# Side chains at the interface of a CCR4-Not minibinder

Our target was the CCR4-Not complex component Not N-terminal domain-containing protein.

Target sequence: MQTAMSEGEIDRCLKKVSEGVETFQDTWKKVQHATNSNQKEKYEADLKKEIKKLQRLRDQIKTWLASQDIKDKSSLVEHRKLIETVSKFSVIC

Starting minibinder: SEFEEKAAQVRALAKEAKSLIKEAAENPEKKASLLESVKQLMFQQLQLPYDMVKLLRESKESPKERARMHRTLNELFDDAEEIVDAQAEVQNQ

Every structure and binding effect here was predicted by a model, and experiments might show otherwise.

## Along the binder's third helix

We began with p.Asn74Tyr and p.Gln91Met, and the predicted affinity of this mutant trailed that of the starting design, our incumbent. The binder's Asn74 had only grazed target Val77, Glu78 and Lys81, while its Gln91 had hydrogen-bonded to the backbone of target Ile92. The mutant could not be placed reliably on the target. A bulky ring or a forfeited hydrogen bond might have been responsible, but the two swaps could not be judged separately.

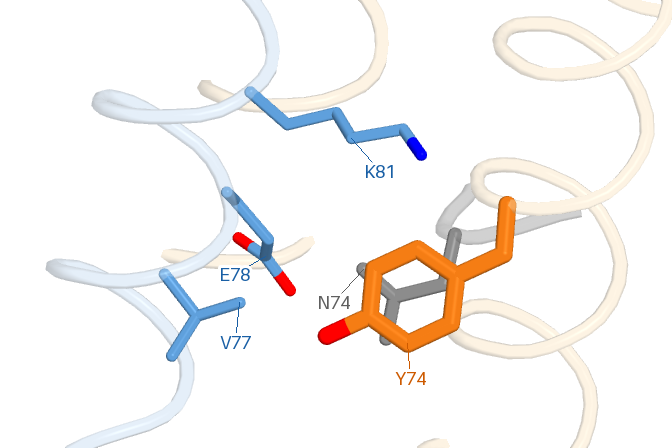
The p.Asn74Tyr swap, with the old side chain in gray, the new one in orange, and target Val77, Glu78 and Lys81 in blue. Here and below, any dashes link polar atoms that lie close in one sampled model; the description keeps to bonds found in a majority of the models.

Under p.Asp78Leu and p.Ala80Leu, modelled binding was essentially preserved, and the incumbent stayed. Leu78 gave up the aspartate's salt bridge to target Lys81, and position 80 still only brushed target Thr85. Elsewhere, binder Arg57 met target Leu14 and binder His70 hydrogen-bonded to target Ser74, which may have offset the loss.

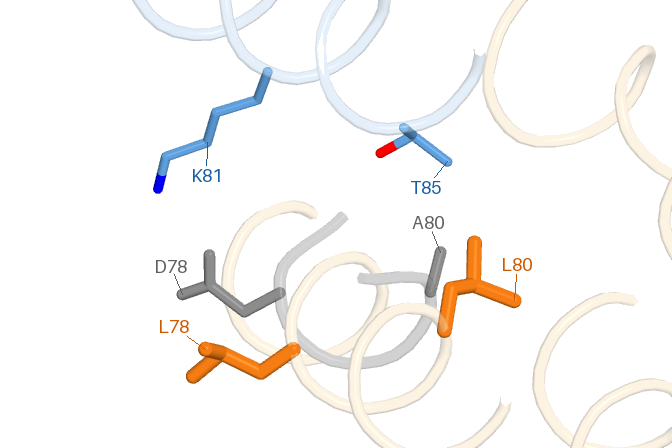
The p.Asp78Leu and p.Ala80Leu swaps beside target Lys81 and Thr85.

Here's what p.Phe77Glu did to this binder: it lowered predicted affinity. The phenylalanine had rested against target Glu78, Lys81 and Leu82, and with glutamate no trustworthy pose emerged. Consider the chemistry: a carboxylate there would face both a greasy leucine and another negative charge, a plausible reason for the drop.

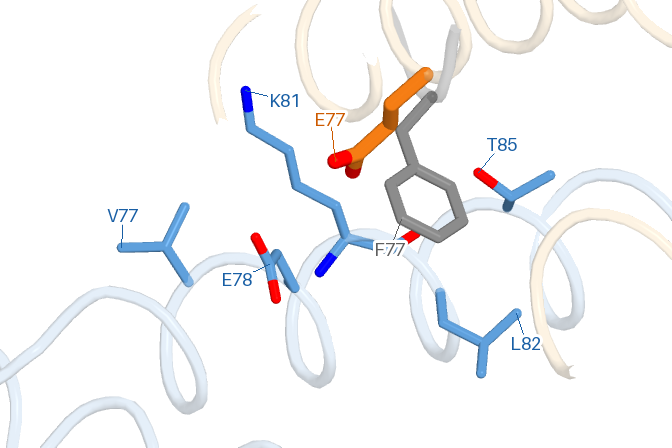
The p.Phe77Glu mutant laid onto the earlier design's pose, near target Glu78, Lys81 and Leu82.

## Across the two contact helices

The computed affinity conferred by p.Leu46Ala, in helix 2, fell below the incumbent's. Leucine had reached target Phe24, Gln25 and Val86. Alanine instead touched target Phe89 and made a backbone hydrogen bond to Gln25. Its neighbors changed too: binder Phe43 lost target Phe89, and binder Gln47 lost its hydrogen bond to Gln25. A lone methyl group probably filled this largely hydrophobic site too poorly.

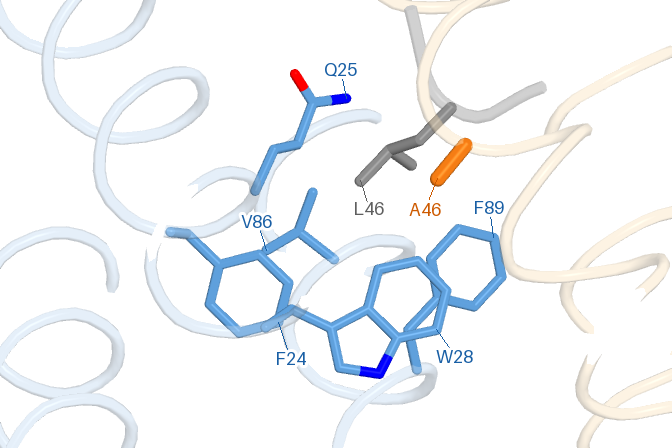
The p.Leu46Ala swap among target Phe24, Gln25, Trp28, Val86 and Phe89.

Predicted binding under p.Ala80Thr, in helix 3, held roughly steady. Threonine, like alanine, merely skimmed target Thr85, and its hydroxyl apparently found nothing useful to do. We still had the starting design as incumbent.

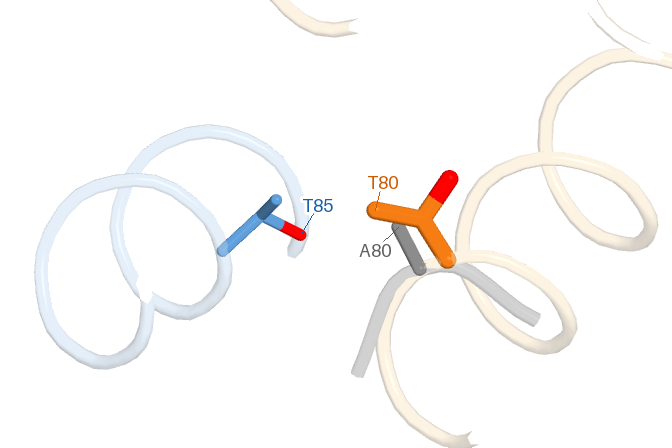
The p.Ala80Thr swap next to target Thr85.

What did p.Lys39Pro and p.Val53Leu do in helix 2? They left expected affinity about the same and were not retained. Proline kept the lysine's contact with target Cys93, and the longer Leu53 settled against target Glu78 and His79, which valine had scarcely reached. Binder Leu46 also traded target Phe24 for Thr85. Notice that closer packing at one position brought the pair no net benefit.

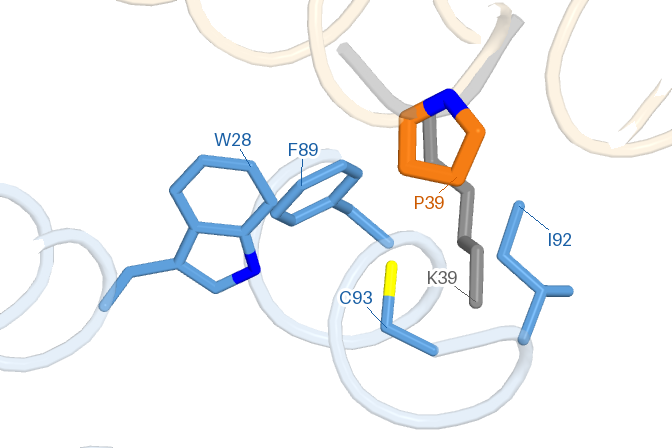
The p.Lys39Pro swap with target Trp28, Phe89, Ile92 and Cys93.

## Binder positions 77 and 46

The predicted affinity conferred by p.Phe77Leu far exceeded the incumbent's, and this mutant took over. From helix 3, leucine touched the same target residues as phenylalanine had: Glu78, Lys81 and Leu82. The differences lay elsewhere. Binder Tyr50 gained a hydrogen bond to target Glu22, binder Leu46 moved from target Phe24 to Thr85, and binder Val84 let go of target Ile92. Perhaps a smaller side chain let the helices seat more comfortably, though the contacts alone did not explain so large a gain.

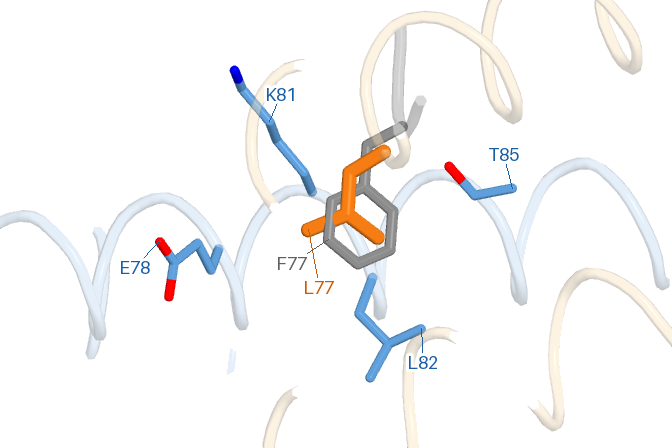
The p.Phe77Leu swap facing target Glu78, Lys81, Leu82 and Thr85.

On that new background, modelled binding under p.Leu46Arg was about preserved. Leucine had lain against target Thr85, Val86 and Phe89, whereas arginine leaned on target Trp28 and Cys93 and hydrogen-bonded to Gln32. But the binder had adopted a different pose, so this was no evidence that the original hydrophobic site accepted a charge. Leu46 stayed.

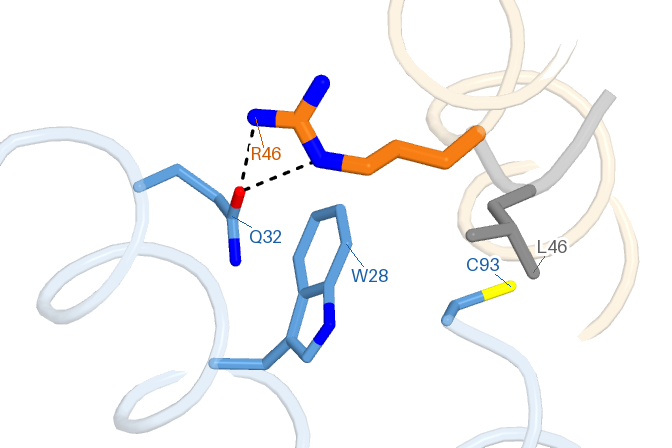
The p.Leu46Arg swap, with the old binder laid onto the new pose, near target Trp28, Gln32 and Cys93.

Here's what p.Leu77Gly did: it kept computed affinity roughly unchanged. The leucine's packing against target Glu78, Lys81 and Leu82 disappeared, and glycine made only glancing contact with target Lys88 and Phe89. Again the pose differed, so the tie said little about the leucine's worth in its original setting. The incumbent kept Leu77.

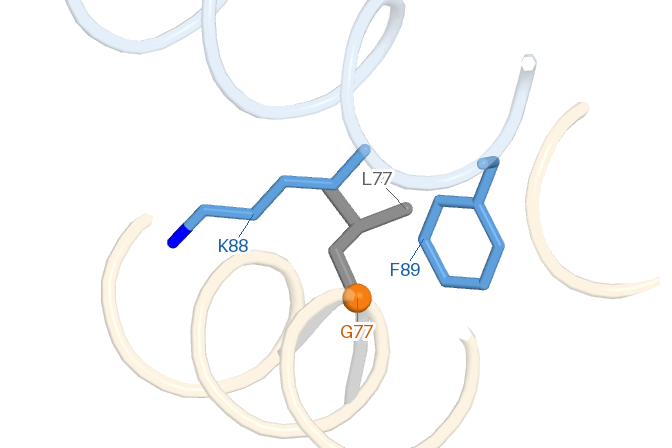
The p.Leu77Gly swap, with the old binder laid onto the new pose, near target Lys88 and Phe89.

## The middle of the binder's second helix

With p.Tyr50Asn, predicted affinity surpassed the incumbent's, and Asn50 was carried forward alongside Leu77. Tyrosine had covered target Ser18 and Val21 and hydrogen-bonded to Glu22. Asparagine kept that packing, hydrogen-bonded to the Ser18 backbone and also reached target Leu82.

Nearby, binder Lys54 gained contact with Ser18 and a salt bridge to Glu22, and binder Arg57 met target Lys15, although binder Lys39 lost target Cys93. One reading is that a compact polar residue let this stretch of helix draw closer to the target.

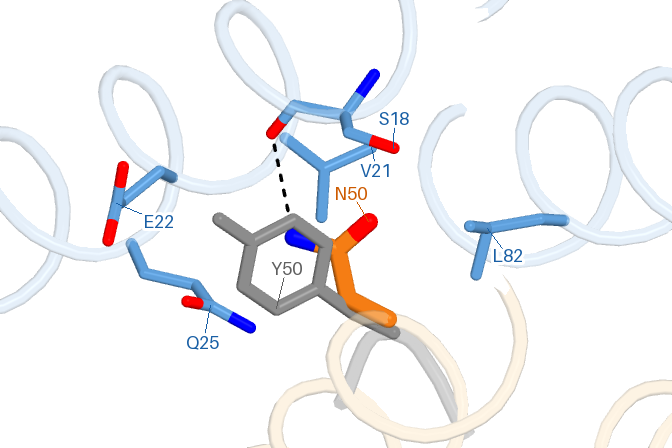
The p.Tyr50Asn swap among target Ser18, Val21, Glu22, Gln25 and Leu82.

Binding under p.Phe43Leu was predicted to be largely preserved, leaving the incumbent in place. Leucine retained the ring's contacts with target Gln25, Trp28 and Lys29 and added a backbone hydrogen bond to Gln25. It lost target Phe89, which binder Lys39 picked up. An aromatic ring therefore seemed optional here.

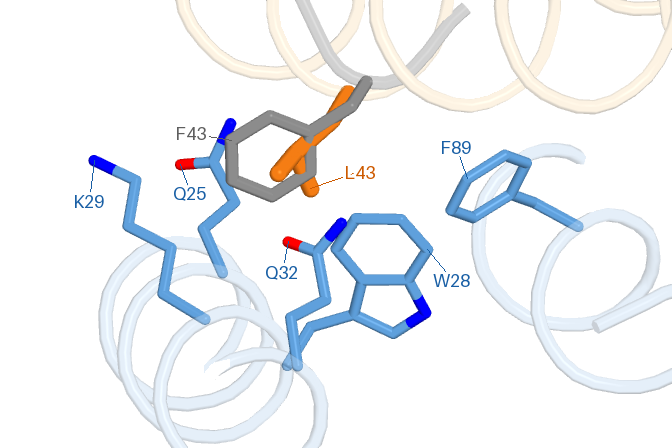
The p.Phe43Leu swap beside target Gln25, Trp28, Lys29 and Phe89.

And what did p.Phe43Met with p.Ala80Met do? The pair left modelled affinity about level and was not kept. Met43 held on to target Gln25, Trp28 and Phe89, exchanged Lys29 for Phe24, and made a backbone hydrogen bond to Gln25. Over in helix 3, Met80 pressed against target Thr85, which alanine had hardly touched. Binder Pro49 gained target Leu82, but binder Gln47 lost its packing with Gln25, and binder Lys54 its salt bridge to target Glu22. The gains and losses may have cancelled.

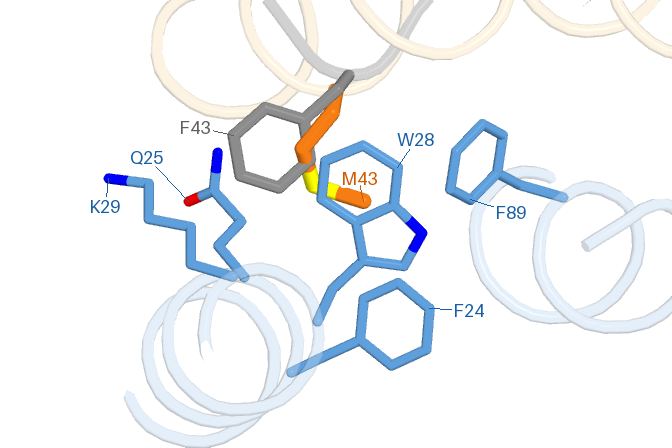
The p.Phe43Met swap with target Phe24, Gln25, Trp28, Lys29 and Phe89.

The expected affinity conferred by p.Leu46His and p.Val53Tyr trailed that of the incumbent. Histidine kept the leucine's contacts with target Val86 and Phe89. Tyrosine kept the valine's contact with target His79 and added packing and a hydrogen bond with Glu78. Binder Phe43 gained a backbone hydrogen bond to target Gln25 but lost Phe89, while binder Asn50 lost target Leu82 and binder Lys39 lost its hydrogen bond to the target's Ile92 backbone. A polar ring in a greasy site, or excess bulk at position 53, could have been the cause; this mutant could not distinguish them.

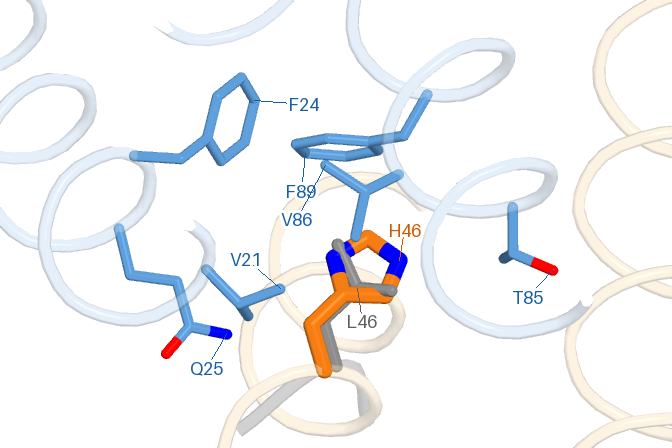
The p.Leu46His swap near target Phe24, Gln25, Thr85, Val86 and Phe89.

## The second helix near target Trp28 and Phe89

Computed binding under p.Lys39Pro, this time alone, was more or less preserved, and the incumbent remained. The lysine's hydrogen bond to the target's Ile92 backbone gave way to proline packing against target Trp28 and Cys93. Binder Arg57 gained a hydrogen bond to the backbone of target Leu14, while binder Phe43 lost target Phe89 and binder Asn74 lost its hydrogen bond to target Glu78. Proline often strains a helix, but no net cost showed here.

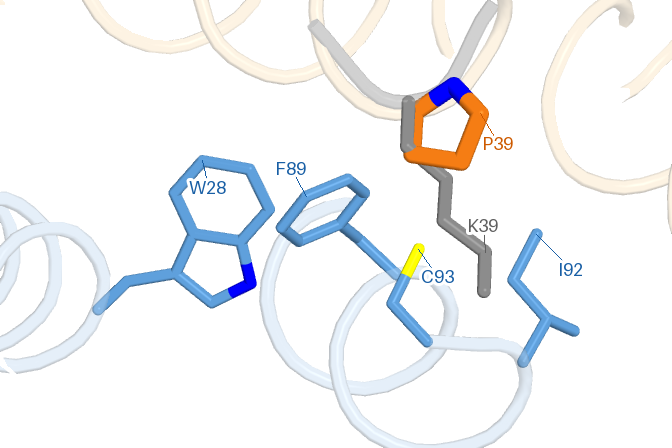
The p.Lys39Pro swap beside target Trp28, Phe89, Ile92 and Cys93.

Here's what p.Glu36Asn and p.Gln40Val did: they left predicted affinity much as it was, so neither went forward. Binder position 36 had no lasting contact before or after, and Val40 lost the glutamine's faint touch on target Trp28 and Gln32. There was probably little at stake at this edge.

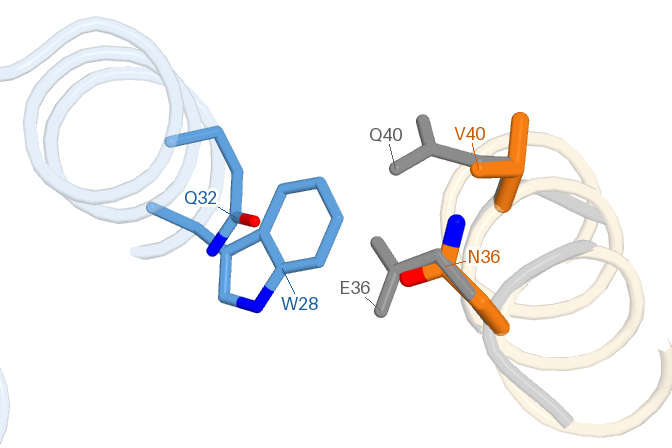
The p.Glu36Asn and p.Gln40Val swaps with target Trp28 and Gln32.

The modelled affinity conferred by p.Met42Ile and p.Pro49Leu exceeded the incumbent's, and both were kept. Ile42 sat against target Phe89 as methionine had, and Leu49, like proline, only grazed target Leu82. Some contacts actually vanished: binder Lys39 lost its hydrogen bond to target Ile92, binder Lys54 its salt bridge to target Glu22, and binder Glu81 its packing against target Lys88. So the contacts did not explain the gain. Replacing proline may have steadied helix 2, but neither swap was tested alone.

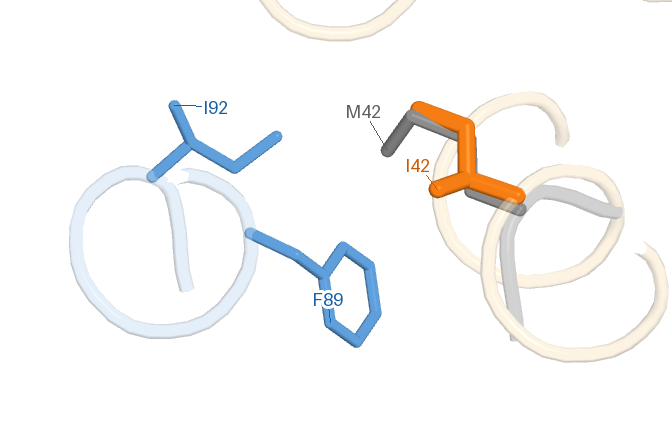
The p.Met42Ile swap next to target Phe89 and Ile92.

## The whole interface

The best design of the series carried p.Met42Ile, p.Pro49Leu, p.Tyr50Asn and p.Phe77Leu. It had a confidently modelled interface and was predicted to bind far better than the start.

Its sequence: SEFEEKAAQVRALAKEAKSLIKEAAENPEKKASLLESVKQLIFQQLQLLNDMVKLLRESKESPKERARMHRTLNELLDDAEEIVDAQAEVQNQ

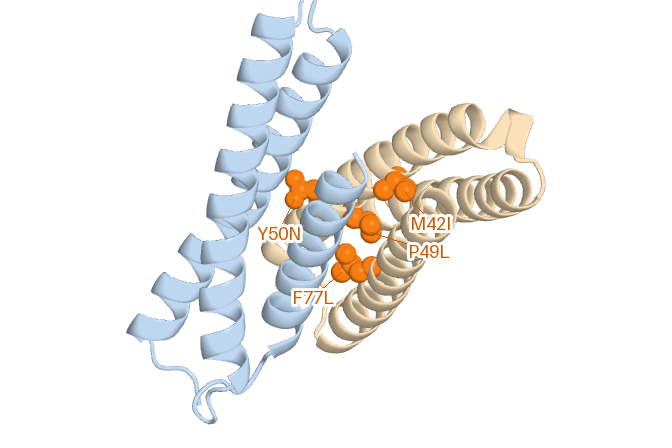
The whole final complex, with the target in pale blue, the binder in pale orange, and side chains that differ from the start as orange spheres.

So what did this target want? On binder helix 2, the predictions favored hydrophobic side chains at 42, 43 and 46, covering the target's Trp28, Val86 and Phe89. Leucine suited 46, while 43 was more forgiving. They favored a compact asparagine at 50, bonding to the backbone of target Ser18, and preferred Ile42 and Leu49 as a pair.

On binder helix 3, they strongly favored leucine over phenylalanine at 77, against target Glu78, Lys81 and Leu82. Polar contacts surrounded it: binder His70 and Asn74 hydrogen-bonded to target Glu78, and binder Glu81 and Asp85 paired with target Lys88. Binder Asp78 paired with target Lys81, though one double mutant lost that bridge at no evident cost.

The predictions argued against glutamate at 77, alanine at 46, and the combinations of His46 with Tyr53 and Tyr74 with Met91, and they showed no reward for enlarging position 80. Arginine at 46 and glycine at 77 held level only in different poses, so neither should be taken as a like-for-like replacement for leucine.